# Design review: a minibinder against a Rhodobacterales META domain

The surface covered on this META domain-containing protein from Rhodobacterales is a stretch of β-sheet with an open edge. It is rich in alanine and other small residues, with charged side chains around its rim.

Target sequence: MKPLALAALFALPPLATACADETLTGYASGLYQLEEIDGEGFEWGATLDLSEAGRIAGQAPCNSYSAAQDAPYPWFQPGPIAATRRACLHLNGEAAFFKALSEMTLAEASGPVLILSNEAGREMVFRRSNGE

Starting binder, 81 residues: SIKEFFGLSEKDLLDFLQFFKANKDEYDTVVIMNGEPEHILESKGDEVIIERFEGDDYAELTVSLEEFDAYLKELEEKYGQ

Here is the predicted structure of the unmutated complex.
Amino acid sequence: MKPLALAALFALPPLATACADETLTGYASGLYQLEEIDGEGFEWGATLDLSEAGRIAGQAPCNSYSAAQDAPYPWFQPGPIAATRRACLHLNGEAAFFKALSEMTLAEASGPVLILSNEAGREMVFRRSNGE
Amino acid sequence: SIKEFFGLSEKDLLDFLQFFKANKDEYDTVVIMNGEPEHILESKGDEVIIERFEGDDYAELTVSLEEFDAYLKELEEKYGQ
């Protein structure tokens, strides 16, 4: 079956009071591994590290990266992405990863699964790396 | 000045410059990838070269590594950990 309204089973956690961390890290902490972009498996590997509030970081196929991310959940608004610039064989996959990531505006966290999406219908599916 | 050239908040700029410093030993260019203006930083000898692309416009700022380090240290003292 397709990834449909996916988190349909999970009740929405009410965000009842002002939490100390209202960003995505407060709802999806940890290290995530990219599984799909737009329903297609991502062959080169990429991670999204949400262990630090107000910040995203990780390893793209060739390069490490980081950006500020201060938007409150469920919004996703990465600031300028800083990345190293190494030559490698997977630069096309990396460019696709960074382009998709920079265009995402909404996050949905459900158990070990994190879905980023935008108004153009783009979607990135991540899964928490082992252990939480 | 470096701050004026980037046009970023001091928080974003601190994070960006710290990322560049941590990674500059690797032939490096650090790129801001998700908007305009885009910046490319390179460390060449005792200089840091900062390129800015804004639509069709190109600009470049070169500062000494000493000036770069001094500015970064100033930001770290203001906001730092």
């Amino acid at each position: 079956m397709k990834p449909l309204a996916l988190a349909a089973l999970f009740a929405l956690p009410p965000l009842a009071t002002a939490c100390a961390d209202e960003t995505l890290t407060g709802y999806a902490s940890g290290l995530y591994q990219l599984e799909e972009i737009d329903g297609e498996g991502f062959e080169w590997g990429a991670t999204l590290d949400l262990s630090e509030a107000g910040r995203i970081a990780g390893q793209a196929p060739c390069n490490s990266y980081s950006a500020a991310q201060d938007a409150p959940y469920p919004w996703f608004q990465p600031g300028p992405i800083a990345a190293t610039r190494r030559a490698c064989l997977h630069l096309n996959g990396e460019a696709a990863f960074f382009k998709a990531l920079s265009e995402m505006t909404l996050a949905e966290a459900s158990g070990p699964v994190l879905i980023l999406s935008n108004e153009a219908g783009r979607e990135m599916v991540f899964r928490r790396s082992n252990g939480e | 000045s470096i701050k004026e050239f980037f046009g970023l908040s001091e928080k974003d700029l601190l994070d960006f410059l710290q990322f560049f410093k941590a990674n500059k030993d690797e032939y490096d260019t650090v790129v801001i990838m998700n908007g305009e203006p885009e910046h490319i930083l390179e460390s060449k000898g005792d200089e840091v070269i900062i390129e800015r692309f804004e639509g069709d416009d190109y600009a470049e700022l070169t500062v000494s590594l000493e000036e770069f380090d001094a500015y970064l240290k100033e930001l770290e003292e203001k906001y730092g950990q």

At the start, the binder's first strand pairs with the backbone of target Ile81 and Ala83. Its second helix lies across the sheet, setting binder Phe19 against target Ser64 to Ser66 and Ala82 to Thr84.

All structures and outcomes here are computational predictions, not laboratory measurements. Each round makes one or more replacements in the incumbent, the best design so far, and is judged against it.

## The paired strand and the patch around Pro80

Round 1 makes the replacement Ile32Val in the binder's first strand, where isoleucine rests on target Pro80. It is predicted to be harmless, and the starting design remains the incumbent. Valine keeps that contact, and binder Asp15 now meets target Ala68. The extra carbon of isoleucine appears to contribute little.

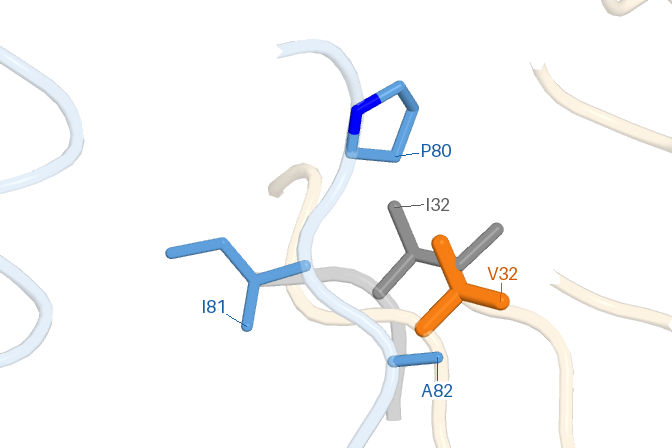
Ile32Val beside target Pro80, Ile81 and Ala82, with the old side chain in gray, the new in orange and target residues in blue. Each close-up shows one of several predicted models, with close polar atoms joined by dashes; the text goes by what most predictions agree on, which may be fewer bonds.

Round 2 tries Phe16Ile in the second helix, where the phenyl ring lies against target Ala82. The result is a large predicted gain, and this variant becomes the incumbent. Ile16 only grazes target Pro80, but binder Asp15 picks up target Ala68 and binder Ile32 reaches Ala82. A smaller side chain probably lets its neighbours settle closer to this shallow surface.

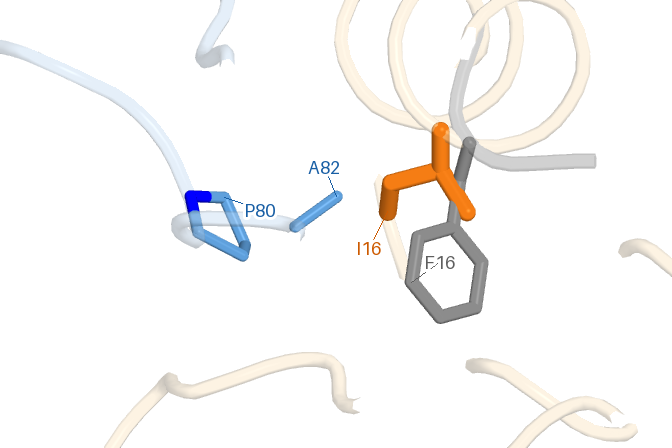
Phe16Ile with target Pro80 and Ala82.

In round 3, Asn34Ser changes a loop residue just past the first strand that leans on target Pro80. The variant underperforms in silico and is dropped. Serine still touches the proline, but binder Met33 no longer packs against target Ile81, so asparagine may help position the end of the strand.

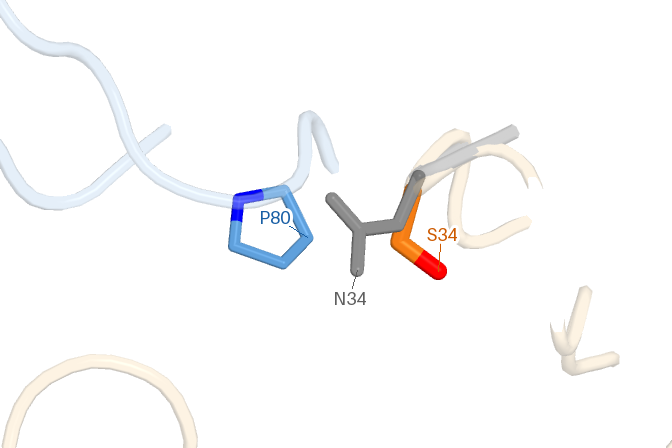
Asn34Ser next to target Pro80.

## The helix along Arg55 and Asp70

Round 4 introduces Asp15Glu. This helix aspartate forms a salt bridge with target Arg55, hydrogen-bonds to Ser66 and the backbone of Ala67, and lies against Ser66, Ala67 and Ala68. Predicted binding is essentially unchanged, so Asp15 stays. Glutamate keeps the salt bridge and the Ser66 hydrogen bond but loses the bond to Ala67. New packing of binder Ile16 on target Ala82 and binder Val31 on Ala83 may offset that.

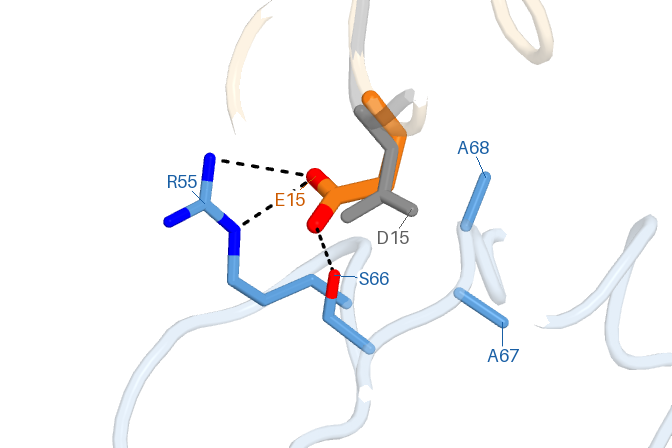
Asp15Glu among target Arg55, Ser66, Ala67 and Ala68.

Round 5 combines Lys11Glu and Asp15Gln, altering the residues that form salt bridges with target Asp70 and Arg55, respectively. The pair is predicted to diminish binding and is set aside. Glu11 has no lasting contact, and Gln15 merely rests against Arg55, although binder Ile16 and Val31 gain packing on target Pro80 and Ala83. Losing the charge pairs is a plausible cause, but neither replacement can be blamed alone.

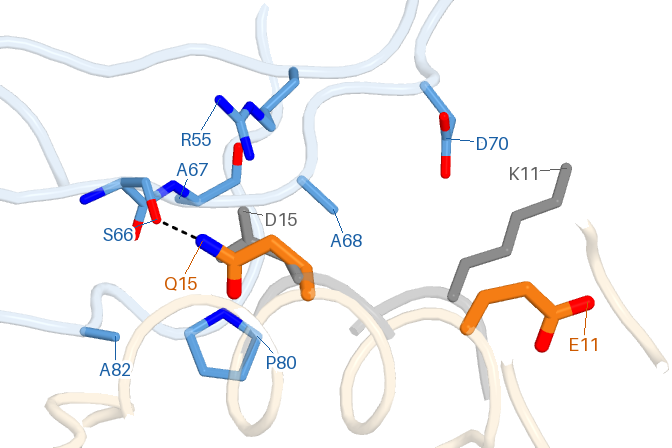
Lys11Glu and Asp15Gln, with target residues including Arg55, Ser66 and Asp70.

Round 6 pairs Asp12Glu, at a helix position touching target Pro80, with Asp15Pro, at the partner of target Arg55. This is a predicted loss, and the incumbent stands. Glu12 stays on Pro80, while Pro15 touches Arg55, Ala67 and Ala68 without polar bonds. Binder Ile16 and Val31 add contacts with target Ala82 and Ala83. Proline lacks a backbone NH and may strain the helix, though its effect is not isolated.

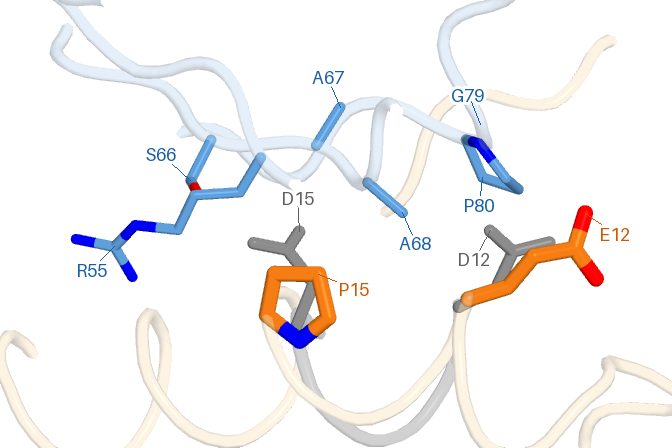
Asp12Glu and Asp15Pro with target Arg55, Ser66 to Ala68, Gly79 and Pro80.

## Nonpolar packing at Pro80 and Ala82

Round 7 places Leu8Phe in the loop before the second helix, where leucine contacts target Pro80. The replacement is predicted to boost binding and joins Ile16 in the incumbent. Phenylalanine meets the same proline, and binder Val31 gains packing on target Ala83. Aromatic rings often stack well against proline, which may be the advantage here.

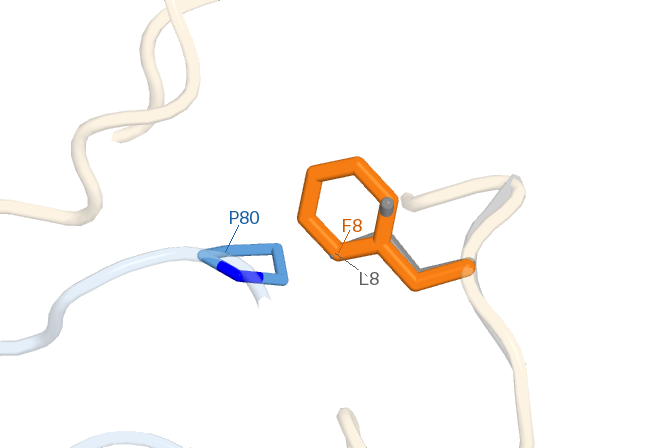
Leu8Phe beside target Pro80.

Round 8 tests Ile32Leu, at a strand position that now sits against target Ala82. It is predicted to be harmful, and isoleucine is retained. Leucine still meets Ala82, and binder Ile16, Thr29 and Met33 gain contacts with target Pro80, Arg85 and Ala83, so the contacts do not explain the loss. Isoleucine and the tolerated valine both branch at the β-carbon, a shape that may support the strand better.

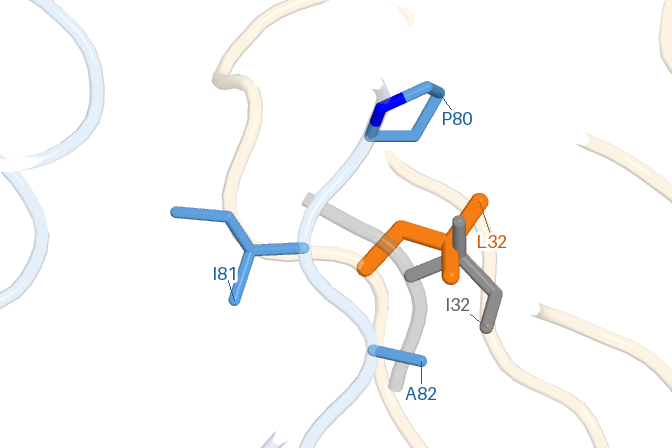
Ile32Leu with target Pro80, Ile81 and Ala82.

Round 9 brings Ile16Met together with Gln18Val, at helix positions that only brush target Pro80 and Arg55, respectively. The variant underperforms in silico, and neither replacement is kept. Met16 lies more fully against Pro80, while Val18 has no stable partner. A longer, more flexible side chain at 16 or the missing polar group at 18 could be responsible.

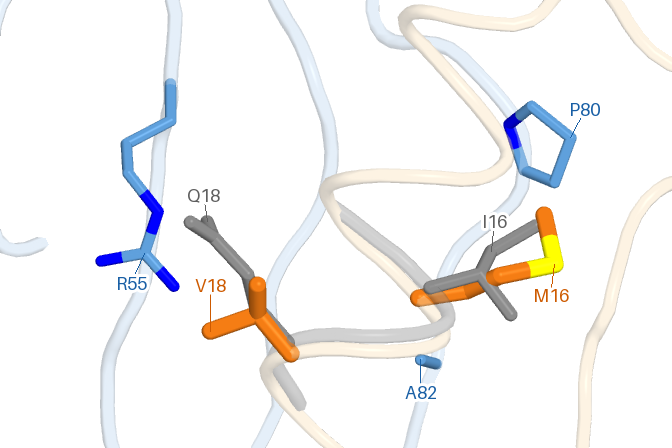
Ile16Met and Gln18Val with target Arg55, Pro80 and Ala82.

## The rim and the sheet edge

Round 10 makes Tyr27Val in the loop leading into the first strand, where tyrosine touches target Thr84. The outcome is neutral in silico, and tyrosine stays. Valine contacts both Thr84 and Arg86, suggesting that this spot does not require an aromatic ring.

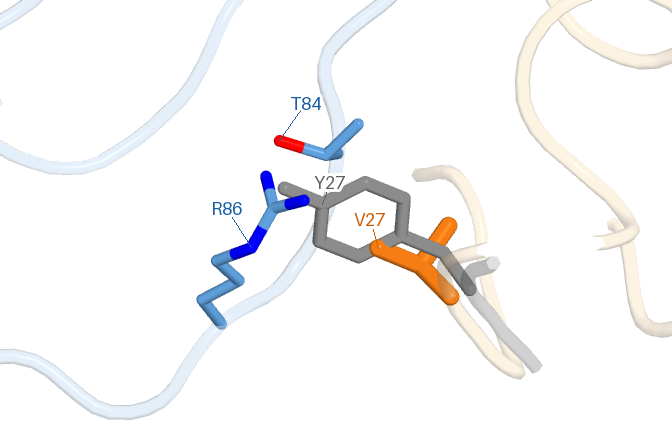
Tyr27Val near target Thr84 and Arg86.

Round 11 tries Asp15Tyr, replacing the carboxylate that bonds with target Arg55, Ser66 and Ala67. A predicted loss follows, leaving the incumbent in place. Tyrosine lies against Arg55 and Ala68 with none of those polar bonds, while binder Ile16 gains contact with target Pro80. The bulky ring probably fits too poorly to repay what is given up.

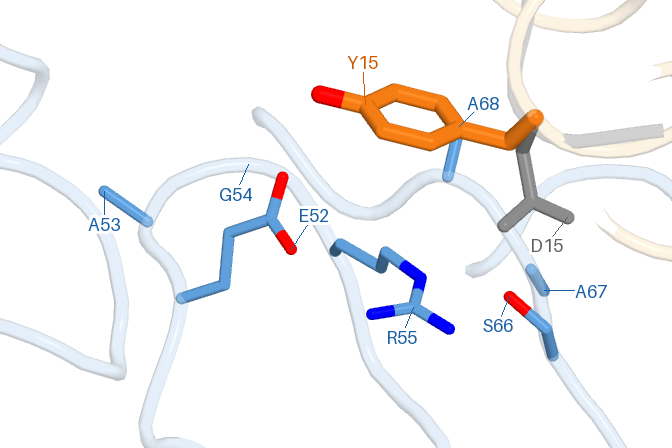
Asp15Tyr with target Glu52 to Arg55 and Ser66 to Ala68.

In round 12, Val31Leu alters a strand residue that shares a backbone hydrogen bond with target Ala83 and packs against Ala83 and Arg85. Predicted binding holds level, and the replacement is not adopted. Leucine loses the Ala83 packing but keeps the hydrogen bond and the Arg85 contact, which may be what matters in this arrangement.

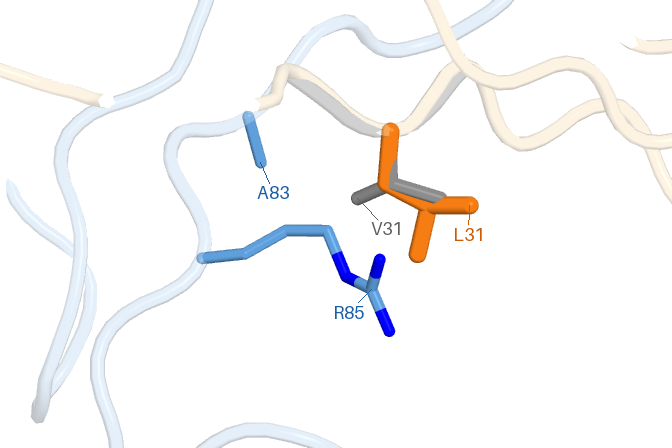
Val31Leu beside target Ala83 and Arg85.

Round 13 tests Asp12Ser, shortening a side chain that rests on target Pro80. The variant ties with the incumbent in silico, so Asp12 remains. Serine only skims target Ala68, Gly79 and Pro80, implying that close packing from this position adds little.

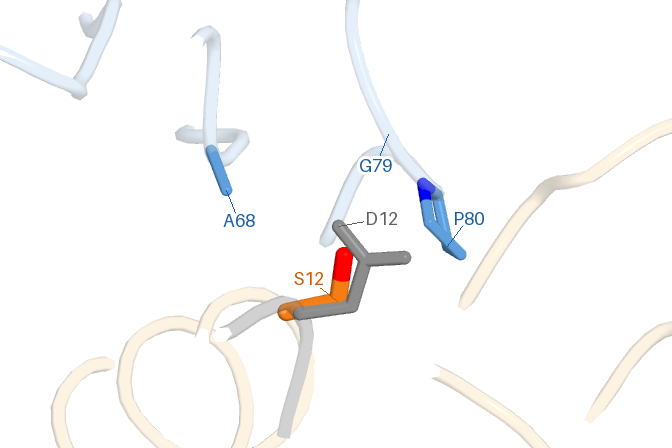
Asp12Ser with target Ala68, Gly79 and Pro80.

Round 14 combines Asp15Val and Thr29Val. The aspartate holds its polar network around target Arg55, while the threonine, in the first strand, lightly touches target Thr84 and Arg85. The pair outperforms the incumbent in silico, and both are carried forward. Val15 packs against Arg55 and Ser66 to Ala68, and Val29 and binder Ile16 meet target Ala82.

The strand pairing also shifts. Binder Val31 loses its hold on target Ala83 and Arg85, and backbone hydrogen bonds now join binder Asp28 to Arg85, Val30 to Ala83 and Ile32 to Ile81. Compact nonpolar packing at 15 may compensate for the lost polar bonds, or Val29 may favor the new register. The credit cannot be divided between them.

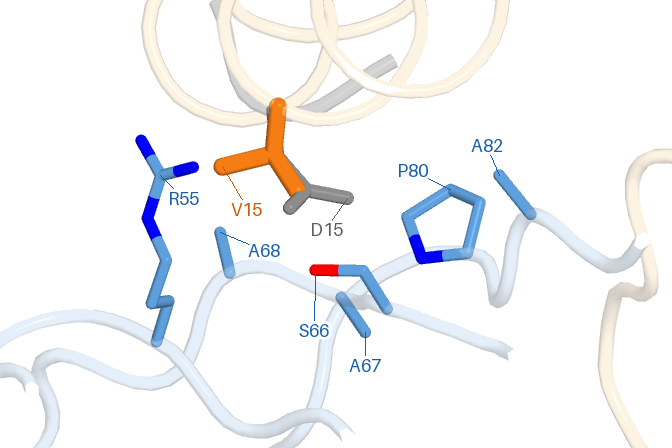
Asp15Val with target Arg55, Ser66 to Ala68, Pro80 and Ala82.

Round 15 introduces Tyr27Trp, where tyrosine now contacts target Thr84 and Arg86. It is predicted to be neither helpful nor harmful and is left out. Tryptophan keeps the same partners, and binder Ile40 gains packing on target Arg85. As valine was also tolerated earlier, size seems unimportant at 27.

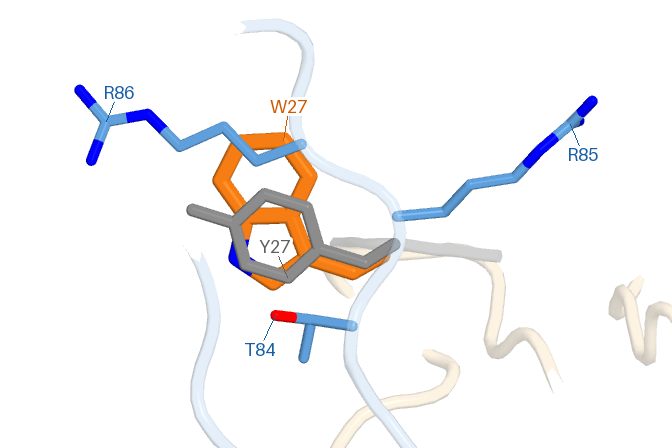
Tyr27Trp beside target Thr84, Arg85 and Arg86.

Round 16 joins Ile32Val with Ile40Val. Binder Ile32 pairs with the backbone of target Ile81 and touches Phe98, while Ile40, in the binder's second strand, just reaches target Arg85. There is no clear predicted change, and the incumbent stands. Val32 makes only glancing contact with target Pro80 to Ala82, and Val40 has no steady partner.

Binder Val31 regains its backbone bond to target Ala83 and, with Val29, packs against Arg85. Meanwhile binder Asp28 lets go of Arg85 and Ile16 leaves Ala82. The strand appears to slip back to its earlier register at little cost.

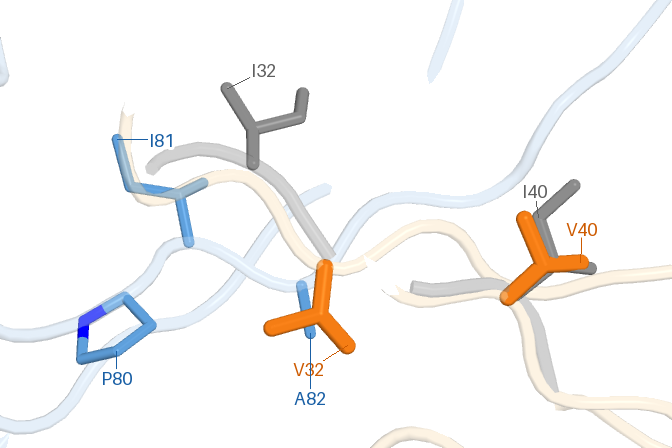
Ile32Val and Ile40Val, with the old binder overlaid on the new pose near target Pro80, Ile81 and Ala82.

## The interface as a whole

The best design is the round 14 variant, which carries Leu8Phe, Asp15Val, Phe16Ile and Thr29Val. It shows a large predicted gain over the start, and its interface is modelled with confidence.

Final sequence: SIKEFFGFSEKDLLVILQFFKANKDEYDVVVIMNGEPEHILESKGDEVIIERFEGDDYAELTVSLEEFDAYLKELEEKYGQ

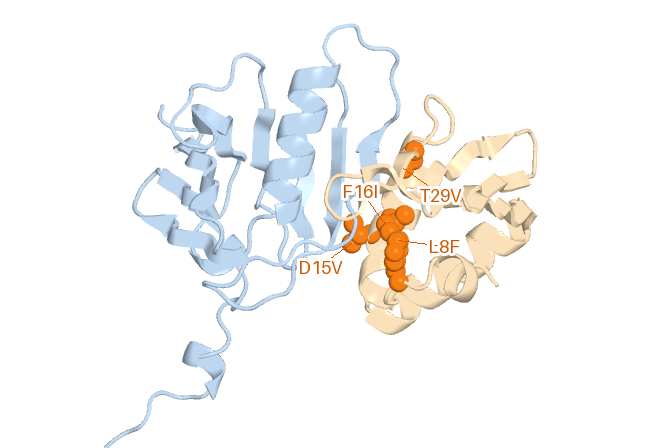
The final complex, with the target in pale blue, the binder in pale orange and side chains that differ from the start as orange spheres.

The predictions favor a binder strand paired along target Ile81 to Arg85, in either of the registers seen, beside a helix that fits closely over the sheet. On the binder, they prefer isoleucine to phenylalanine at 16, phenylalanine at 8 against target Pro80, and a β-branched residue at 32. Binder Phe19 covers a broad patch and Lys11 pairs with target Asp70 in both the starting and final models, although neither is tested alone. Position 15 accepts an acidic partner for target Arg55, but the best result has valine there together with valine at 29. Positions 12, 27 and 31 tolerate the single replacements tried.

The predictions argue against tyrosine at binder position 15, leucine at 32 and serine at 34. They also disfavor Glu11 with Gln15, Glu12 with Pro15, and Met16 with Val18. Overall, they favor compact side chains at 15 and 16, where the helix approaches the sheet, flanked by aromatic rings at 8 and 19.